Fitting a nanobody to the strand and helices of SctL

A protein surface that mixes exposed backbone, nonpolar side chains and charged groups poses a chemical problem: a binder must cover the nonpolar parts while giving a partner to each polar group it buries. The target here, the type III secretion protein SctL from Bacillota, offers such a surface, built from strand, helices and loops. Every structure and binding effect described below comes from computer prediction, not from experiment.

Target sequence, possibly one domain of the protein: MPSLYKHVAVDTASKVNIPIAEVKTAPLQLNPGDDVLEMALQIRAEALFQEKWEAAQLELAMERGRLLAEVDAERERVRAVAEREGFEAGASRAQAEAQALMLQVQESYAVLEADRVRFIEGSRQQIVDLVVTTAEHFMHEQMQRVPELLLNMVARAIQELVSRRKVCIFVNPNRVETVSAYSYLLPGTADGNEVLIRPDPSLDLESFRVEDDSGAIVASLTEHMKIMRQVQADD

Starting nanobody: QVQLQESGGGLVQAGGSLRLSCAASGSITRMNPMGWYRQAPGKQREFVAISLLSLTKYAGSVKGRFTISRDNAKNTVYLQMNSLEPEDTAVYYCNVQKGLLGYWGQGTQVTVSA

Folding the sequences together gives this model.
Amino acid sequence: MPSLYKHVAVDTASKVNIPIAEVKTAPLQLNPGDDVLEMALQIRAEALFQEKWEAAQLELAMERGRLLAEVDAERERVRAVAEREGFEAGASRAQAEAQALMLQVQESYAVLEADRVRFIEGSRQQIVDLVVTTAEHFMHEQMQRVPELLLNMVARAIQELVSRRKVCIFVNPNRVETVSAYSYLLPGTADGNEVLIRPDPSLDLESFRVEDDSGAIVASLTEHMKIMRQVQADD
Amino acid sequence: QVQLQESGGGLVQAGGSLRLSCAASGSITRMNPMGWYRQAPGKQREFVAISLLSLTKYAGSVKGRFTISRDNAKNTVYLQMNSLEPEDTAVYYCNVQKGLLGYWGQGTQVTVSA
């Protein structure tokens, strides 16, 4: 078996030792035995080169495959991070927008509630003013139509007093004569009780005050309405 | 008949408290306004507080210091006076309105010393 592996002066790491380079430098004198040997060595050298070239190509293909897998793995990591970050950013924005809307709704409700309260209070005040004004007009007209109402009211007020021993009746100066002329109709005059009638210029024509030891009873539409308006006053 | 009995007045030092009461005899309901007025020597009678139904009103000079309350079962109105000042010295009168008639008591003296 000829293991004639001639080392050729080719020093690349992917090459086998090929005796072809030394044989090619020989003189061109053909010997049938030399031609056959040179051809056999060339065929073997080509086979070894092909083997090494294919191994290198396989190694490059494996390296390319490994690098492409690394690129694909990195793309997947980047895509997963971006999806997670995008979802979290979207969720945070949605929550912030919802909170802002909630605050706007709360503020709008507070404004509407304040307006509702103002309207109800204003409407209530207008109704009270109408009722009071109507009552004032009606009472004033009744007092003008029935002058005897003054005397009847004085009599009723005297009946409301607890101590009637000394009763002082104050009326407008223009009413003193009328009340005095009919004073015998007042309660308690027949019992010997002391009844004095005095002018008070601060009283209007329809007003009176009766006093005894325990207190006073005032009948004055003007004063009554002044007191009622104090209850109505907004503060 | 309606008769008013005021009580609870007296002498108190500045910063002190008093509670006035006014009991009304007779037919008085929560529909009849009840209130307090005061008169200092040489001055006109001035409004202090009034109660009608669920409404209460106060003069500006006493708001926050005085409280009016009412017991309709007893026909009695109270005036709780806190943080009293010498300027609060006056005779305090109870008033009740029933129809056109205004009922006034004899008054109770409140004196606030400095």

Residues are numbered sequentially along each chain, not by an antibody scheme. In the starting model, the nanobody's CDR3 and the adjoining Trp104 pair with the target strand from Ala216 to Ala219, while CDR2 rests on the target's helical Val231. Each trial alters the template, meaning the best design so far, and is judged against it. Substitutions come in pairs, so neither can be given sole credit or blame.

The first trial puts serine in place of Gly102 and isoleucine in place of Tyr103, both in CDR3, and is predicted to be damaging. Gly102 makes a backbone hydrogen bond with the target's Val218, while Tyr103 lies against its Ile217 and bonds to its Glu160. The variant has no reliable pose, but isoleucine lacks the hydroxyl needed for that last bond.

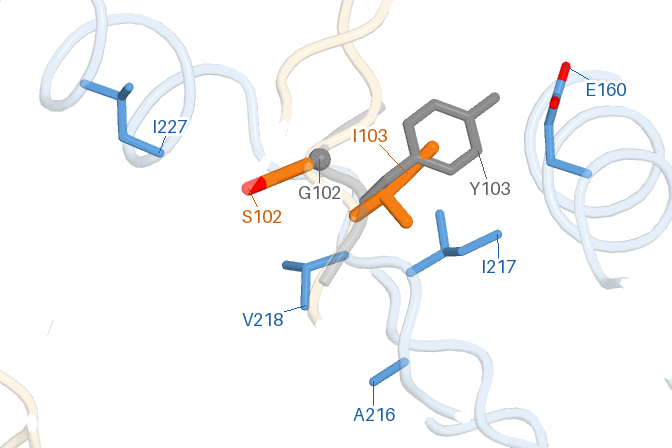
Serine at 102 and isoleucine at 103 near the target's Glu160, Ile217 and Val218, with old side chains gray, new ones orange and target residues blue. In every panel, a dashed line is a polar contact in that particular model; some don't hold up in repeat predictions, and the text doesn't count them.

Arginine in place of Pro33 in CDR1, with glutamine in place of Asn95 in CDR3, is predicted to be severely damaging. Pro33 rests on the target's Met228, and Asn95 only grazes its Ile227. No dependable complex emerges; a long, charged arginine may suit this nonpolar helix face poorly.

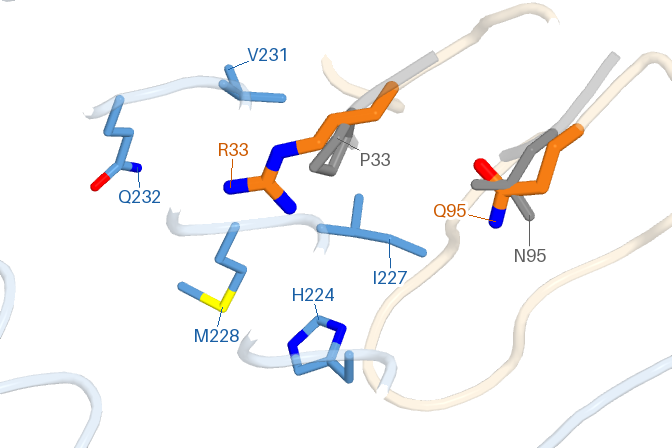
Arginine at 33 and glutamine at 95 near the target's Ile227 and Met228.

Two CDR2 substitutions, serine in place of Lys57 and histidine in place of Tyr58, are predicted to be advantageous. Lys57 leans on the target's Val231 and bonds to its Ala233 backbone, whereas serine bonds to its Gln230 backbone and to Asp235. Tyr58 has no lasting contact, but the backbone of His58 also bonds to Asp235. A short hydroxyl side chain may let CDR2 meet the target's acidic tail more closely. This variant becomes the template.

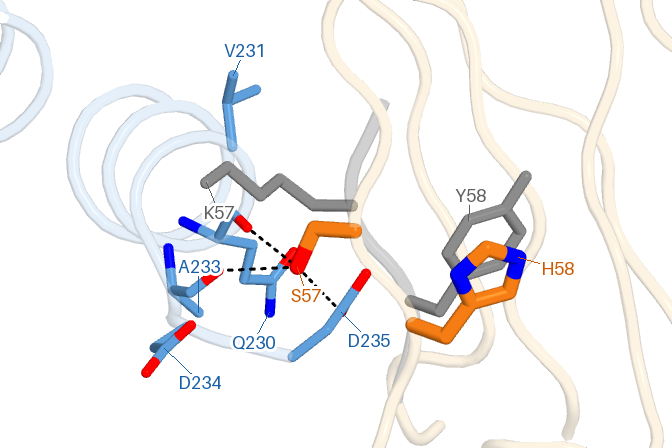
Serine at 57 and histidine at 58 near the target's Gln230, Val231 and Asp235.

Phenylalanine in place of Leu52 in CDR2, with arginine in place of Leu101 in CDR3, is predicted to be highly damaging. Leu52 covers the target's Val231, and Leu101 its Ile217 and Ala219. The variant cannot be placed with confidence, perhaps because arginine brings a charge onto the nonpolar face of the strand.

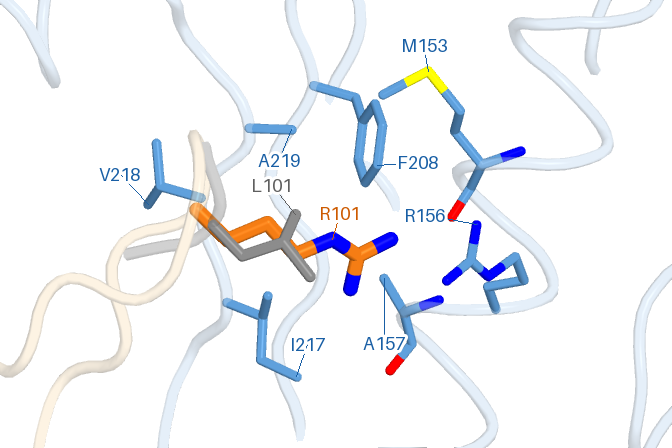
Arginine at 101, overlaid on the earlier pose, near the target's Ile217 and Ala219.

Next come glutamine in place of Ile50 and asparagine in place of Ser57, a CDR2 pair predicted to be very damaging. Ile50 touches the target's Gln230 and Val231, and Ser57 bonds to its Gln230 and Asp235. The pose becomes uncertain. Both amides are bulkier than the residues they replace and may crowd the end of the helix.

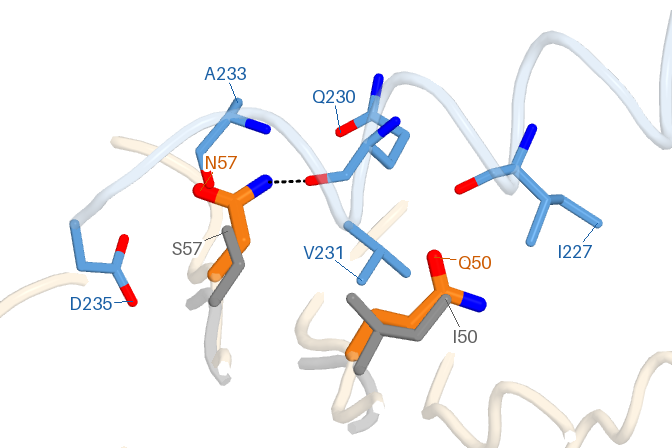
Glutamine at 50 and asparagine at 57 near the target's Gln230, Val231 and Asp235.

With phenylalanine in place of Leu55 and methionine in place of Ser57, the change to CDR2 is predicted to be severely damaging, and no convincing pose results. Leu55 sits on the target's Val231, where a rigid ring may fit less well, and methionine cannot reproduce the hydrogen bonds of serine.

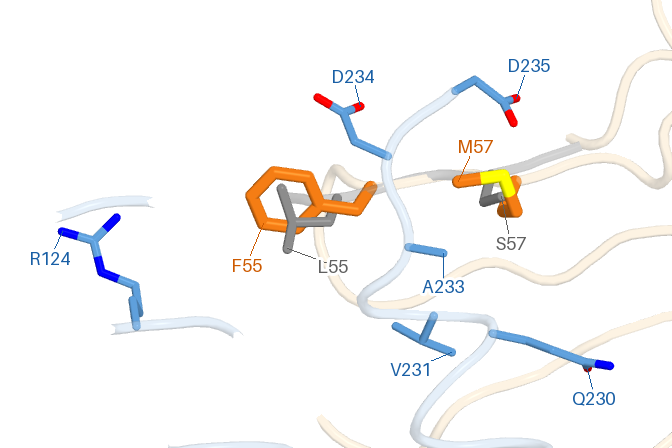
Phenylalanine at 55 and methionine at 57 near the target's Val231 and Asp235.

Glutamine in place of Asn95 and proline in place of Gln97 are together predicted to be highly damaging. Gln97, in CDR3, bonds to the target's His224 and lies against its Ile227. The variant's placement is unresolved, but proline has no side-chain amide for that bond and may also bend the loop.

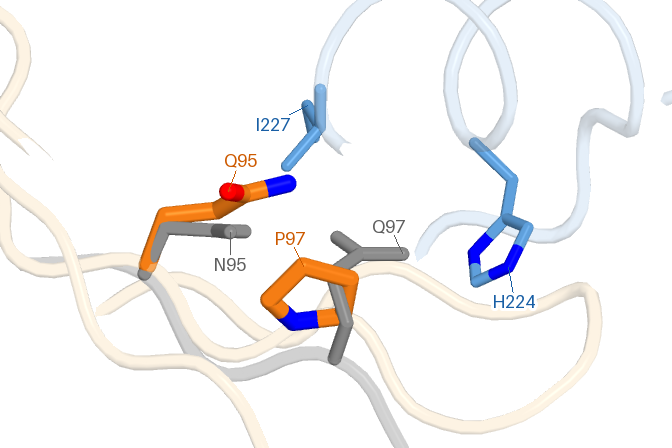
Glutamine at 95 and proline at 97, overlaid on the earlier pose, near the target's His224 and Ile227.

A trial of glutamate in place of Leu55 and glutamine in place of Leu100 is predicted to be very damaging. In the template these leucines touch the target's Val231 and, from CDR3, its His224. No trustworthy pose is found, plausibly because polar groups are costly to bury where hydrocarbon lay.

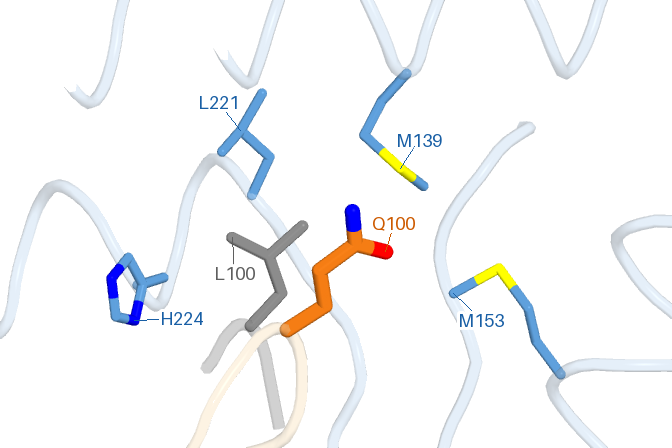
Glutamine at 100, overlaid on the earlier pose, near the target's Met139, Met153 and His224.

Phenylalanine in place of Ile50, paired with histidine in place of Asn95, is predicted to be severely damaging. Rings replace smaller side chains facing the target's Gln230 and Val231 in one case and its Ile227 in the other. Crowding is possible, though without a credible pose the contacts cannot show it.

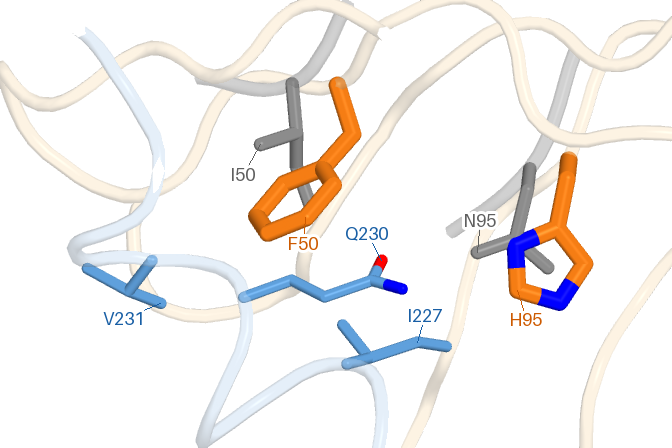
Phenylalanine at 50 and histidine at 95 near the target's Ile227, Gln230 and Val231.

Isoleucine in place of Leu52 and glutamine in place of Gly102 are predicted to be highly damaging, leaving the binding mode undetermined. The first reshapes a side chain on the target's Val231. The second adds one where the nanobody's backbone pairs with the target's Val218, and there may be little room for it.

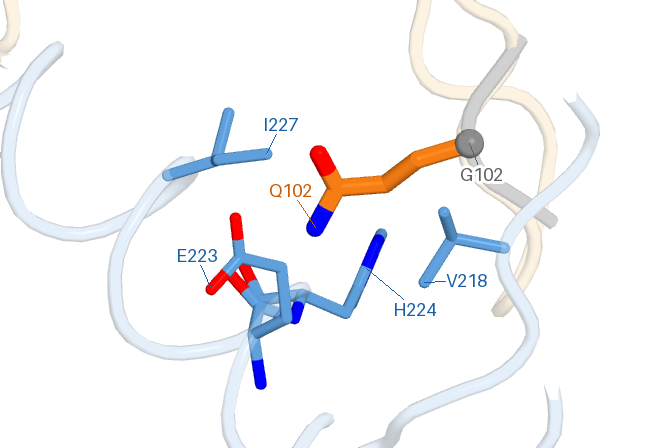
Glutamine at 102, overlaid on the earlier pose, near the target's Val218 and Ile227.

Proline in place of Leu101 with alanine in place of Tyr103 is predicted to be very damaging. Both original residues cover the target's Ile217, and Leu101 also reaches its Ala219. The variant finds no clear position; the smaller side chains probably leave the strand's face uncovered.

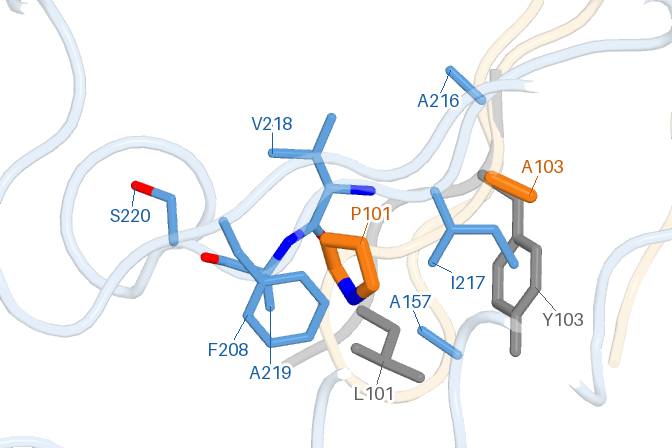
Proline at 101 and alanine at 103, overlaid on the earlier pose, near the target's Ile217 and Ala219.

The combination of isoleucine in place of Leu55 and tyrosine in place of Leu100 is predicted to be advantageous. Ile55 keeps the contact with the target's Val231 and adds its Gln232. Where Leu100 touches the target's His224, Tyr100 also spreads over Met153, Ala219 and Leu221, suggesting that a broad ring fills this largely nonpolar patch better. The nanobody's His58 shifts its bonding from the target's Asp235 to Asp234. Both substitutions enter the template.

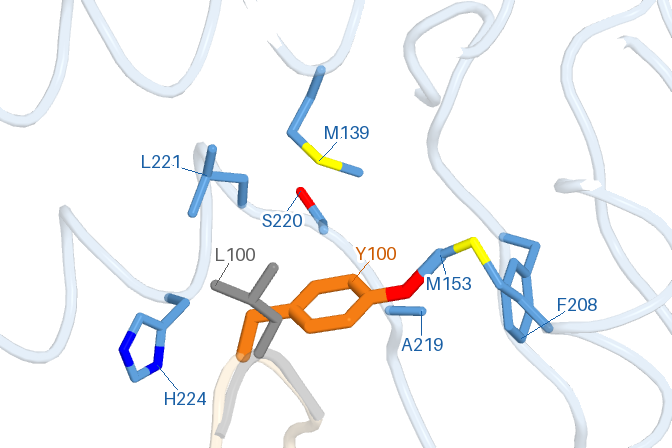
Tyrosine at 100 near the target's Met153, Ala219, Leu221 and His224.

Threonine in place of Ser57 and proline in place of Tyr100 are predicted to be severely damaging. Of serine's bonds to the target's backbone, threonine keeps the one to Gln230 but loses the one to Gln232. Proline merely brushes the target's Val218, Ala219 and Ser220, abandoning the patch that tyrosine covers, which likely explains part of the loss.

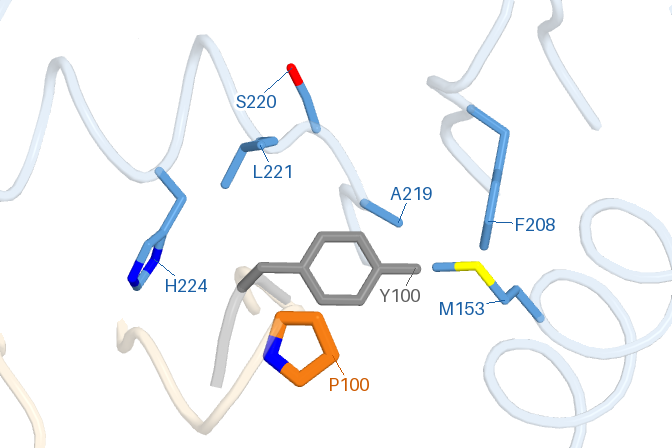
Proline at 100 near the target's Met153, Ala219, Leu221 and His224.

Introducing arginine in place of Ser57 and serine in place of Tyr103 is predicted to be highly damaging, and the model settles on no firm pose. Arginine may not reproduce serine's close bonds to the target's backbone, while serine at 103 is probably too short to cover the target's Ile217 or reach its Glu160.

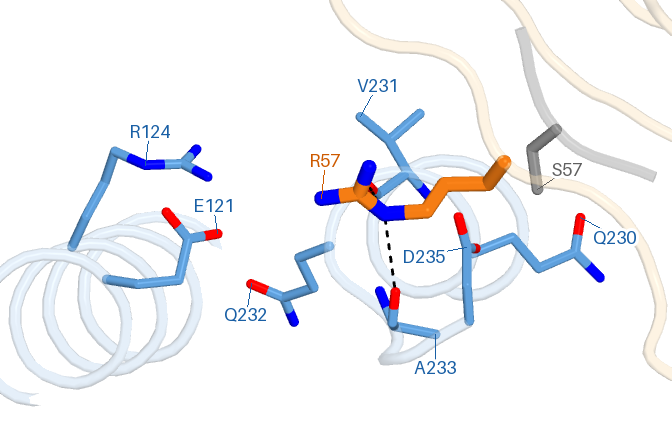
Arginine at 57 near the target's Gln230, Val231 and Gln232.

Glycine in place of Ile50 and phenylalanine in place of Leu101 are predicted to be advantageous. Glycine gives up most of isoleucine's contact with the target's Gln230 and Val231. Phe101, however, keeps leucine's contacts with the target's Ile217 and Ala219 and extends to Met153, Arg156, Ala157 and Glu160, apparently bridging strand and helix. The nanobody's Ile55 leaves Val231 and its Ser57 now rests there, so removing bulk at 50 may let CDR2 resettle. This pair is retained.

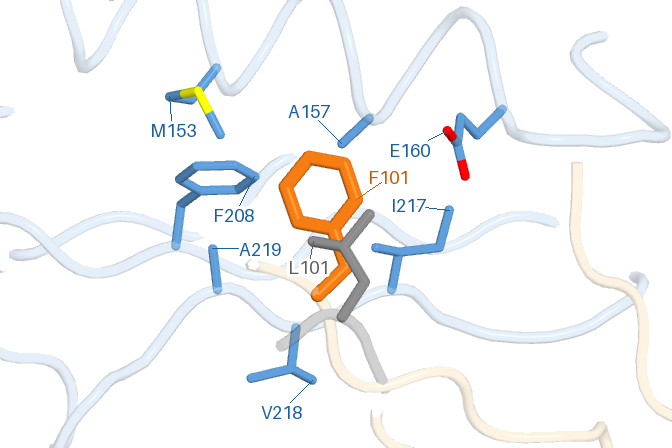
Phenylalanine at 101 near the target's Met153, Ala157, Ile217 and Ala219.

That variant is the best overall, carrying Gly50, Ile55, Ser57, His58, Tyr100 and Phe101. It is predicted to be far better than the starting nanobody, although its modelled interface is only moderately confident.

Final sequence: QVQLQESGGGLVQAGGSLRLSCAASGSITRMNPMGWYRQAPGKQREFVAGSLLSITSHAGSVKGRFTISRDNAKNTVYLQMNSLEPEDTAVYYCNVQKGYFGYWGQGTQVTVSA

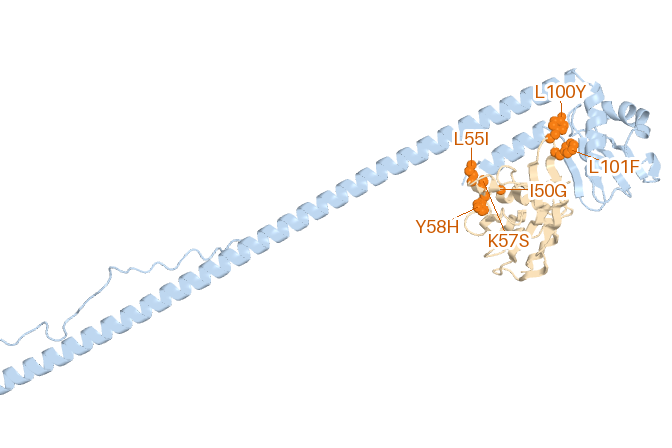
The final complex, with the target pale blue, the nanobody pale orange and side chains that differ from the start as orange spheres.

The predictions favor a binder that pairs with the target's strand and covers its surroundings with aromatic rings. In the final model, the nanobody's Gly102 and Trp104 make backbone bonds to the target's Val218 and Ala216. Tyr100 covers the target's Met139, Met153 and Ala219, Phe101 spans strand and helix, and Tyr103 lies on Ile217 while bonding to Glu160.

Along the target's helix from His224 to Val231, the predictions favor keeping the nanobody's nonpolar Pro33 and Leu52 and its hydrogen-bonding Gln97. They also favor little bulk at 50, an aliphatic residue at 55, which ends up against the target's Arg124, and serine at 57 beside histidine at 58 to bond with the target's tail. With the caution that all evidence comes from pairs, they disfavor proline at 97, 100 or 101, arginine or glutamine in place of the nonpolar CDR3 contacts, loss of the ring at 103, and enlargement at 50, 57, 95 or 102.